The target is the UPF0473 protein AOC36_06010 from the Terrabacteria group.

Target sequence: MDETTMIVIDNEGNEVTMEILFTFKDDNYGKEYVLYINPEDEDGEVYVSSYTEEGELLDITDEQEWDMIEEVFNAFILKHDEDLVH

Starting nanobody, numbered sequentially: QVQLQESGGGLVQAGGSLRLTCALSERIPILIMLGWFRQPPGKEREFVASLIVINGSTHYTDSVKGRFTISRDNAENTLYLQMNSLKTEDTAVYYCAAGAADEEYPFRLPDYWGQGTQVTVSS

Co-folded model of the target and the binder:
């Protein structure tokens, strides 16, 4: 898939174009995850959701699931920092 | 501490060009996003352009697409905004910004902002 963006509906019902940082699948939870940012936002946050085959984004509410995702994200950013140094 | 400093602003006639430069005082580890924002007279600061460091993707507000180009020089630790075909509505203070991952709270991207540089486009 060559697309790096997706449309997210905010709390006010507005469509927001988000940039996908990466996706991954976790076999223990049996879910696929997307990490994304708002490229136009002054206050940057990395958002995390799981998604269904139909593309529905679901919230992450389990603490253990959050801890796993954080570890994956830390590994991802360390890999990209090393690549940028080259 | 990291400091961002813009330069290259000034007075230019409509249809002209300017190149803004943002120098970062040191490399930011785990840099995720770089961007340009502007504050027109009497208006709130608005998005102009951004560059997603990890994949090279660029984003532009509709009013500048095809006229402005964001780019980066890793060796010089510098962000650029090439502004062509300038219009009077481009008059604003332009700010560069950077977002980097926080090792303690990796999902927050602490903001780094420049002081701003004035661009004035005369008719």
């Amino acid at each position: 898939m060559d697309e790096t963006t997706m449309i997210v509906i905010d709390n006010e019902g507005n469509e927001v174009t988000m940039e996908i940082l990466f996706t991954f699948k976790d076999d223990n939870y049996g879910k696929e995850y997307v990490l994304y940012i708002n490229p136009e936002d002054e206050d940057g946050e990395v958002y995390v959701s799981s998604y269904t085959e139909e593309g529905e984004l679901l919230d992450i509410t389990d603490e253990q699931e959050w801890d796993m995702i954080e570890e994956v994200f830390n590994a991802f950013i360390l890999k990209h920092d090393e690549d940028l140094v080259h | 501490q990291v400091q961002l400093q813009e330069s290259g602003g000034g007075l230019v006639q409509a249809g002209g060009s300017l190149r803004l430069t943002c120098a970062l005082s040191e490399r930011i580890p785990i840099l995720i996003m770089l961007g340009w924002f502007r504050q027109p007279p009497g208006k709130e600061r608005e998005f102009v352009a951004s560059l997603i460091v990890i994949n090279g993707s660029t984003h532009y507000t509709d009013s500048v697409k095809g006229r402005f180009t964001i780019s980066r020089d890793n060796a010089e630790n510098t962000l650029y905004l090439q502004m062509n075909s300038l219009k009077t509505e481009d008059t604003a203070v332009y700010y560069c910004a950077a977002g980097a991952a926080d090792e303690e709270y990796p999902f927050r991207l602490p903001d780094y902002w420049g002081q701003g540089t004035q661009v004035t486009v005369s008719s």

All structures and mutation effects described here are inferred by computation rather than measured.

The first variant is I30V+M33Y+A101P+P110E. Binder I30 contacts target I77 and D81, M33 lies against target I37 and P39, A101 grazes target I77, and P110 has no stable partner. The predicted verdict is an improved binder, which becomes the reference. P101 now rests on target F73 and I77 and V30 on target I77 and D81, while Y33 only skims the target and E110 remains free. Better coverage of the hydrophobic helix face may explain the gain, but no mutation is isolated.

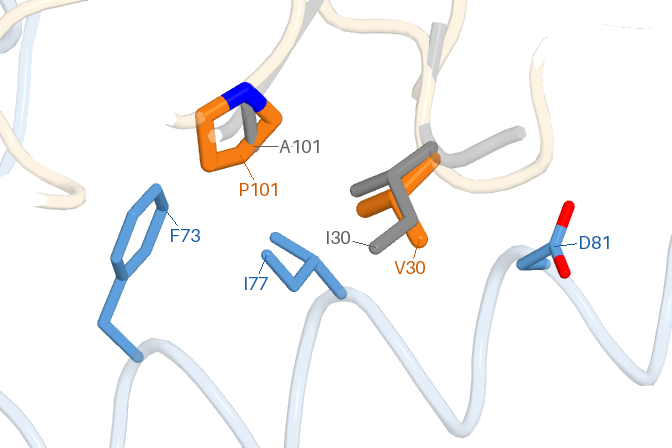
I30V and A101P beside target F73, I77 and D81, with old side chains gray, new ones orange and target residues blue. Here and below, any dashes link polar atoms that lie close in one sampled model; the text goes by what most predictions agree on, which may be fewer bonds.

I54E replaces a CDR2 residue that lies against target F76 and H80. Relative to the reference, it is predicted to bind far worse. E54 still reaches both and hydrogen-bonds to H80, but binder S50, N55 and H59 lose their hydrogen bonds to the target. A carboxylate probably suits this aromatic patch poorly, especially on so acidic a protein.

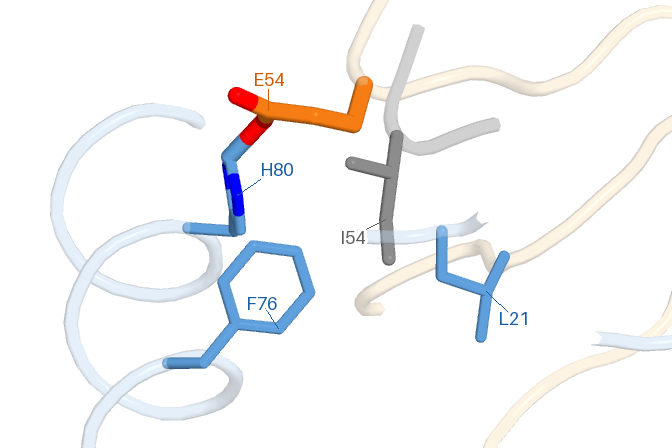
I54E beside target L21, F76 and H80.

In V53Q+I54A+N55H+P101V, the original residues respectively graze target H80 and L84, contact F76 and H80, hydrogen-bond to E19, and cover F73 and I77. The set is modelled as affinity-reducing. Q53, A54 and V101 keep similar partners, whereas H55 switches to the backbone of target L21 and binder S57 loses its bond to target E19. The smaller side chain at 54 and the rearranged hydrogen bonds may both contribute.

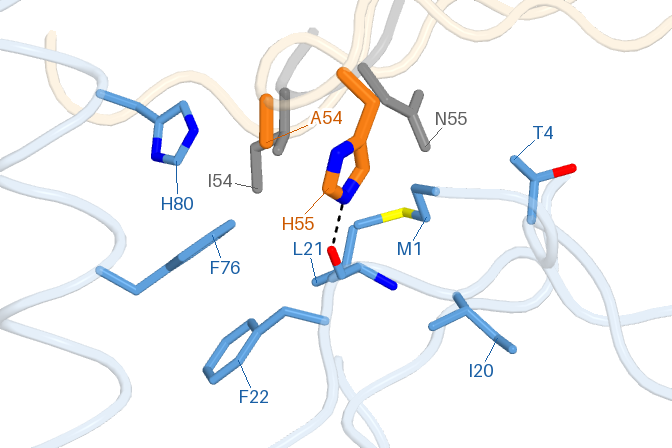
I54A and N55H among target residues including L21, F76 and H80.

S50T alters a CDR2 serine bonded to the backbone of target P39. The computed verdict is an equivalent binder, and the reference stands. Threonine keeps the bond and adds some contact with P39, suggesting that either hydroxyl serves.

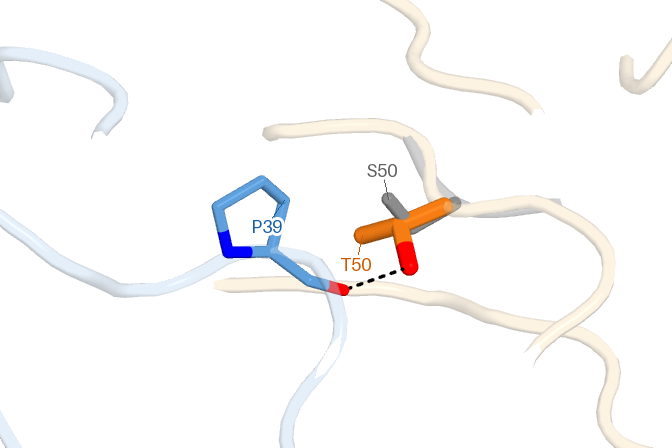
S50T beside target P39.

G99K puts a side chain on a CDR3 position with no persistent target contact. The variant is expected to bind better and becomes the reference. K99 hydrogen-bonds to the backbone of target D41 and E42 and touches G44, while binder Y33 engages target P39 and binder F107 reaches target L35. Lysine's length and positive charge plausibly suit this acidic loop.

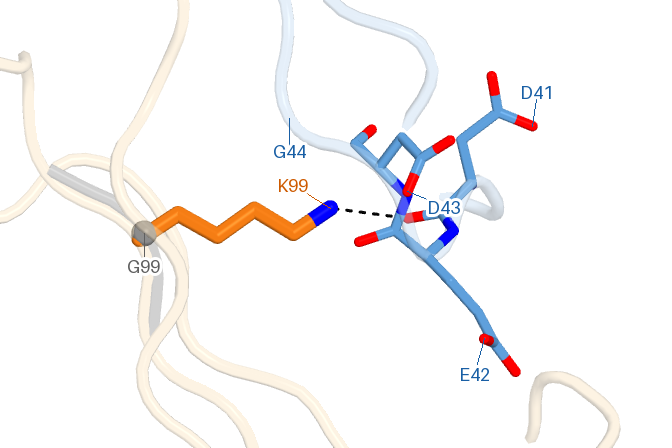
G99K beside target D41, E42, D43 and G44.

S50N+R108L changes the serine bonded to target P39 and a CDR3 arginine that brushes target G44. The pair is predicted to be strongly affinity-reducing. N50 loses the bond, L108 makes only glancing contact, and binder V30 and N55 also lose hydrogen bonds. Either the missing hydroxyl or the missing positive charge could be responsible.

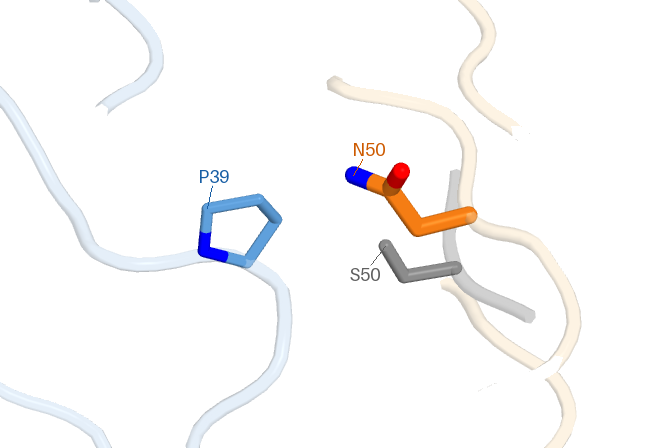
S50N beside target P39.

Y33K replaces the CDR1 tyrosine that rests on target P39 and bonds to its backbone. The prediction is an impaired binder. K33 forms a salt bridge with target D41 and bonds to the backbone of N38 and D41, but binder K99 loses its own bond to D41. The two lysines may compete for one loop, so an added salt bridge need not help.

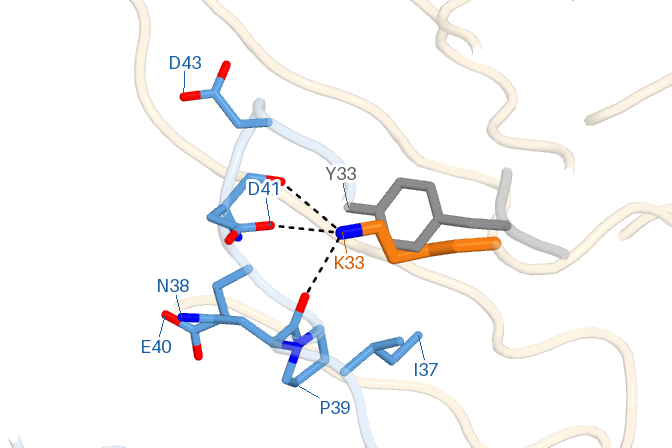
Y33K beside target I37, N38, P39 and D41.

I32M alters a CDR1 residue at the fringe of target L21, I37 and I77. It is expected to bind about as well as the reference and is not retained. M32 settles against target L21, a gain perhaps offset by contacts lost at binder F47 and F107.

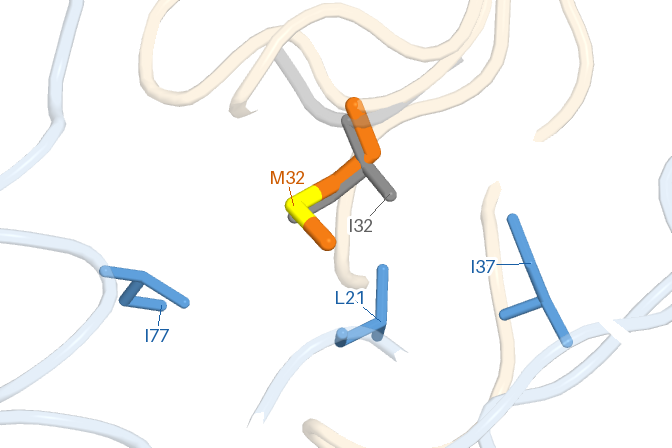
I32M beside target L21, I37 and I77.

S50T+L109V combines the earlier threonine with a change to the CDR3 leucine that pairs with the backbone of target G44 and covers G44 to V46. The combination is modelled as strongly affinity-reducing. T50 keeps its bond, but V109 loses both the backbone pairing and target V46. Since S50T alone is neutral on an earlier reference, the shorter, β-branched valine is the likelier cause.

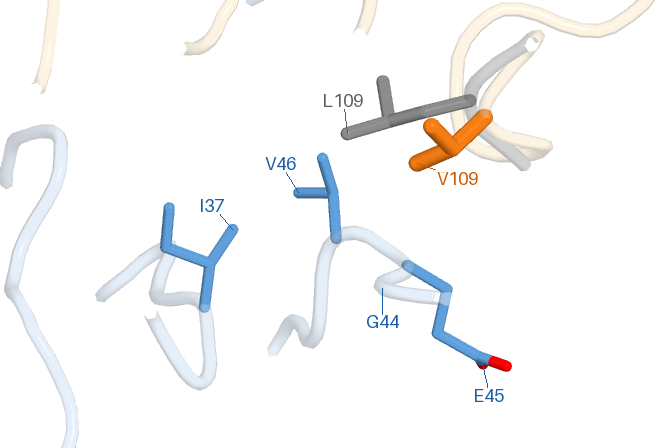
L109V beside target I37, G44, E45 and V46.

E104D shortens a CDR3 residue with no lasting target contact. The predicted verdict is an equivalent binder, leaving the reference unchanged. D104 only grazes target E70, and conserving the charge at a peripheral site presumably changes little.

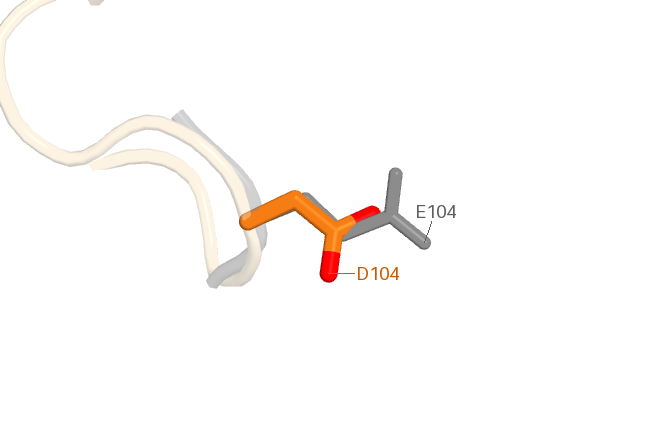
E104D, with no target residue near enough to draw.

Y33R+I54Y+N55Q+L109V alters the binder's contacts with target P39, the L21/F76/H80 patch, E19 and the G44 to V46 stretch, respectively. Relative to the reference, predicted binding is far worse. The variant cannot be placed reliably on the target, so contacts offer no explanation, although L109V is already suspect.

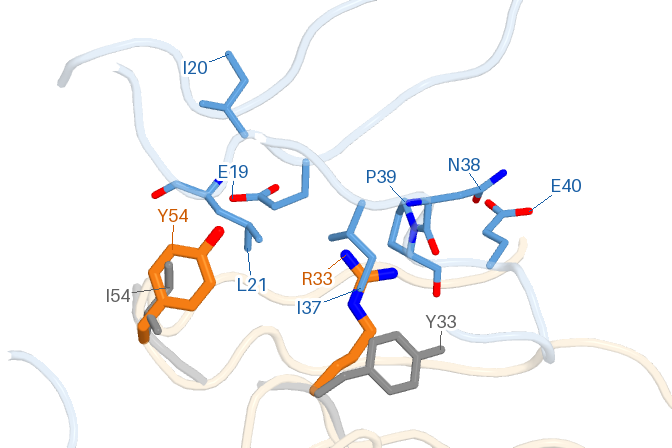
I54Y and Y33R laid onto the reference pose, near target E19, L21, I37 and P39.

S57N changes a CDR2 serine hydrogen-bonded to target E19. It is computed to be affinity-neutral and is not carried forward. N57 keeps that bond and adds one to target T4, which may merely replace a bond to water.

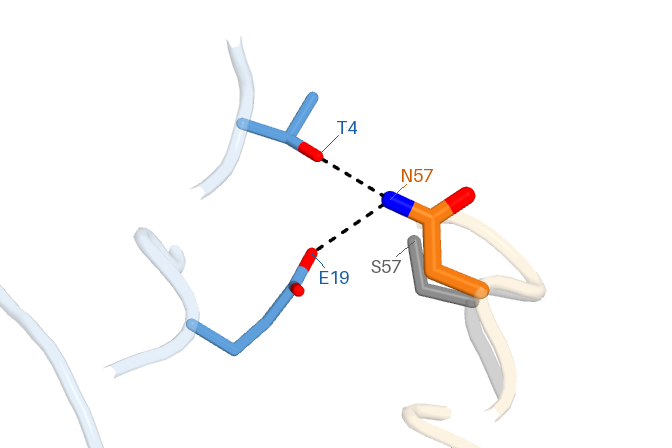
S57N beside target T4 and E19.

I52F+K99A replaces the CDR2 isoleucine lying against target E19 and the lysine that holds the acidic loop. The modelled verdict is a greatly impaired binder. The nanobody adopts a different pose, with F52 on target W66, I69, E70 and F73, and A99 on target I77. Added bulk, loss of the lysine's bonds, or both may disfavor the original arrangement.

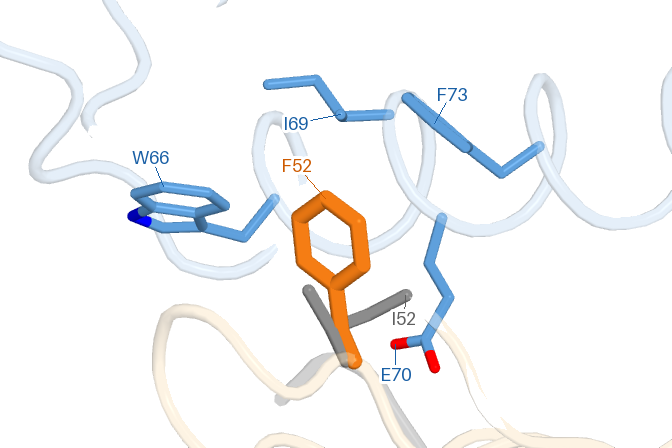
I52F near target W66, I69, E70 and F73, with the reference binder laid onto the variant's pose.

In V30R+S57E+H59Y+P106I, binder V30 initially contacts target I77 and D81, S57 and H59 bond to target E19, and P106 rests on target E70 and F73. Binding is predicted to be about the same, so the reference stays. R30 keeps the backbone bond to target D81, Y59 adds target T5 and I106 adds target N74, but E57 no longer bonds to E19. Gains and losses may cancel.

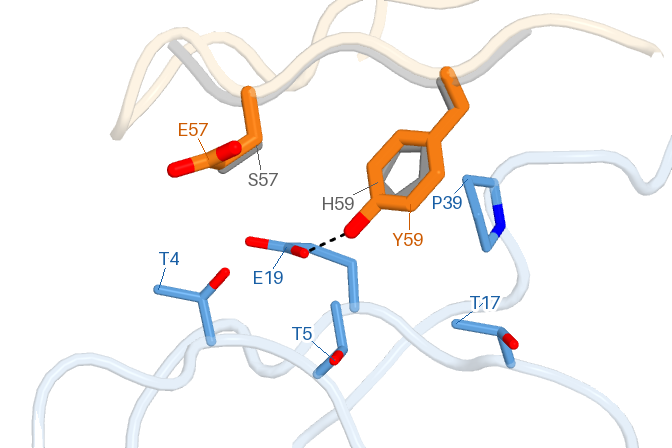
H59Y and S57E beside target T4, T5, T17, E19 and P39.

V30D+P101A+F107G+L109V changes two residues on the target helix around I77, the leucine on target G44 to V46, and a phenylalanine nestled among target L35, V46, V48, W66, I69, E70 and F73. The set is predicted to be strongly affinity-reducing. G107 retains only the backbone bond to target V46, V109 loses its backbone pairing, A101 leaves target I77, and D30 sits near the like charge of target D81. Emptying the hydrophobic pocket is probably costly, though its share cannot be separated.

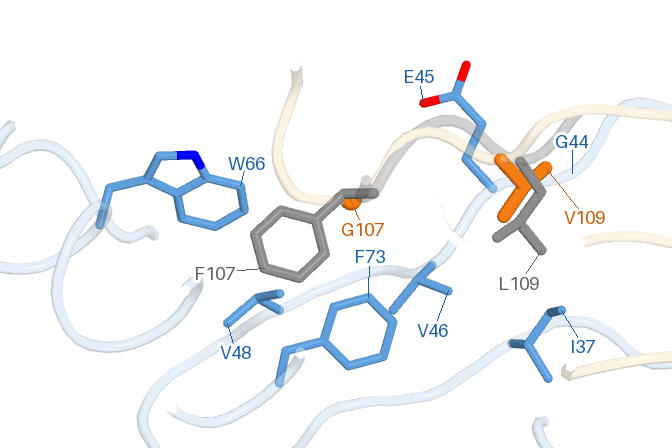
F107G and L109V beside target G44, V46, V48, W66 and F73.

V30R+Y105K changes the valine on target I77 and D81 and a CDR3 tyrosine without a stable partner. The computed verdict is an improved binder, which becomes the reference. R30 keeps contact with I77 and the backbone bond to D81, and K105 stays free, so the contacts do not explain the gain. Added positive charge facing an acidic target might, which would also fit the neutral result when S57E offsets the charge of V30R.

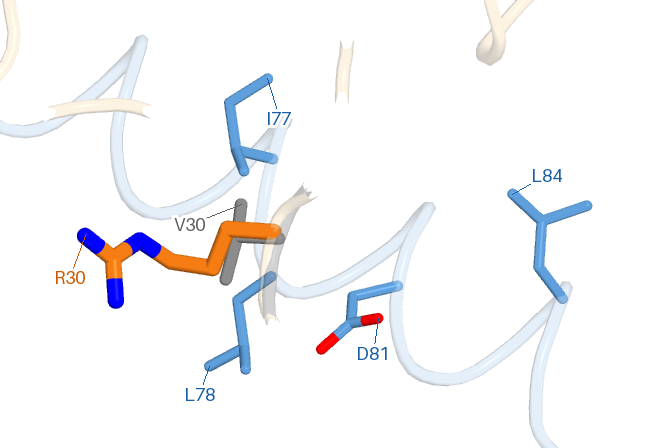
V30R beside target I77, L78, D81 and L84.

R27L+N55L+S57D+K99Y replaces a CDR1 arginine salt-bridged to target D81, two residues bonded to target E19, and the lysine on the acidic loop. This variant is expected to bind far worse than the reference. No dependable pose emerges, but removing polar anchors while making the binder more negative is a plausible cause.

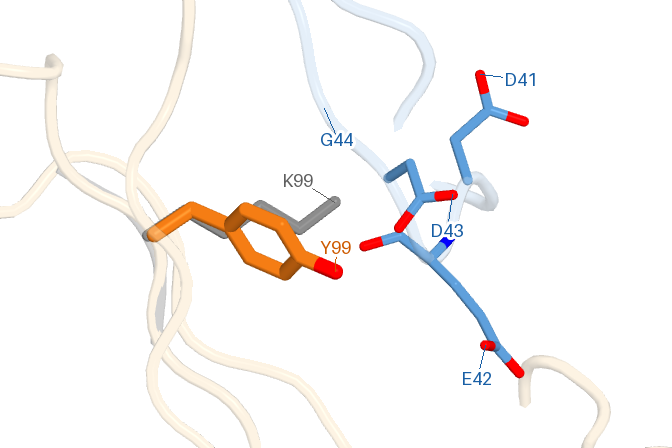
K99Y laid onto the reference pose, near target D41, E42, D43 and G44.

The best design overall is therefore the V30R+Y105K variant. It differs from the start by I30R+M33Y+G99K+A101P+Y105K+P110E and is predicted to bind far better, with a confidently modelled interface.

Final sequence: QVQLQESGGGLVQAGGSLRLTCALSERIPRLIYLGWFRQPPGKEREFVASLIVINGSTHYTDSVKGRFTISRDNAENTLYLQMNSLKTEDTAVYYCAAKAPDEEKPFRLEDYWGQGTQVTVSS

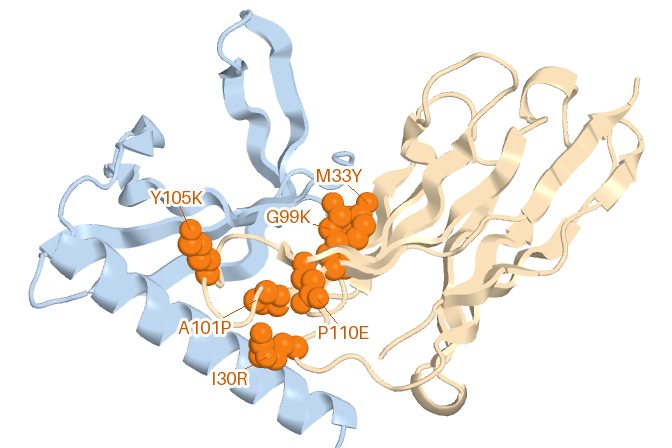
The final complex, with the target pale blue, the binder pale orange and side chains that differ from the start as orange spheres.

Against this target, the predictions favor a CDR3 that places aromatic F107 in the pocket around target V46, W66 and F73, and leucine at 109 along target G44 to V46, both pairing with the target backbone. Nonpolar binder P101, P106 and I54 cover the target helix from E70 to H80. Lysine at 99, the only mutation to help in isolation, bonds to the acidic loop, where framework F37, R45 and W113 also meet target E42. The favored polar contacts are tyrosine at 33 and a small hydroxyl at 50 for the backbone of target P39, hydrogen-bond donors at 55, 57 and 59 for target E19, and arginine at 27 for target D81.

Positive charge appears useful when well placed, as with R30 and K105 together, but not as lysine at 33. Conservative changes at binder positions 32, 57 and 104 are tolerated without benefit. The predictions disfavor glutamate at 54, as well as combinations that shorten L109, remove the F107 ring, or give up K99 or the hydroxyl at 50.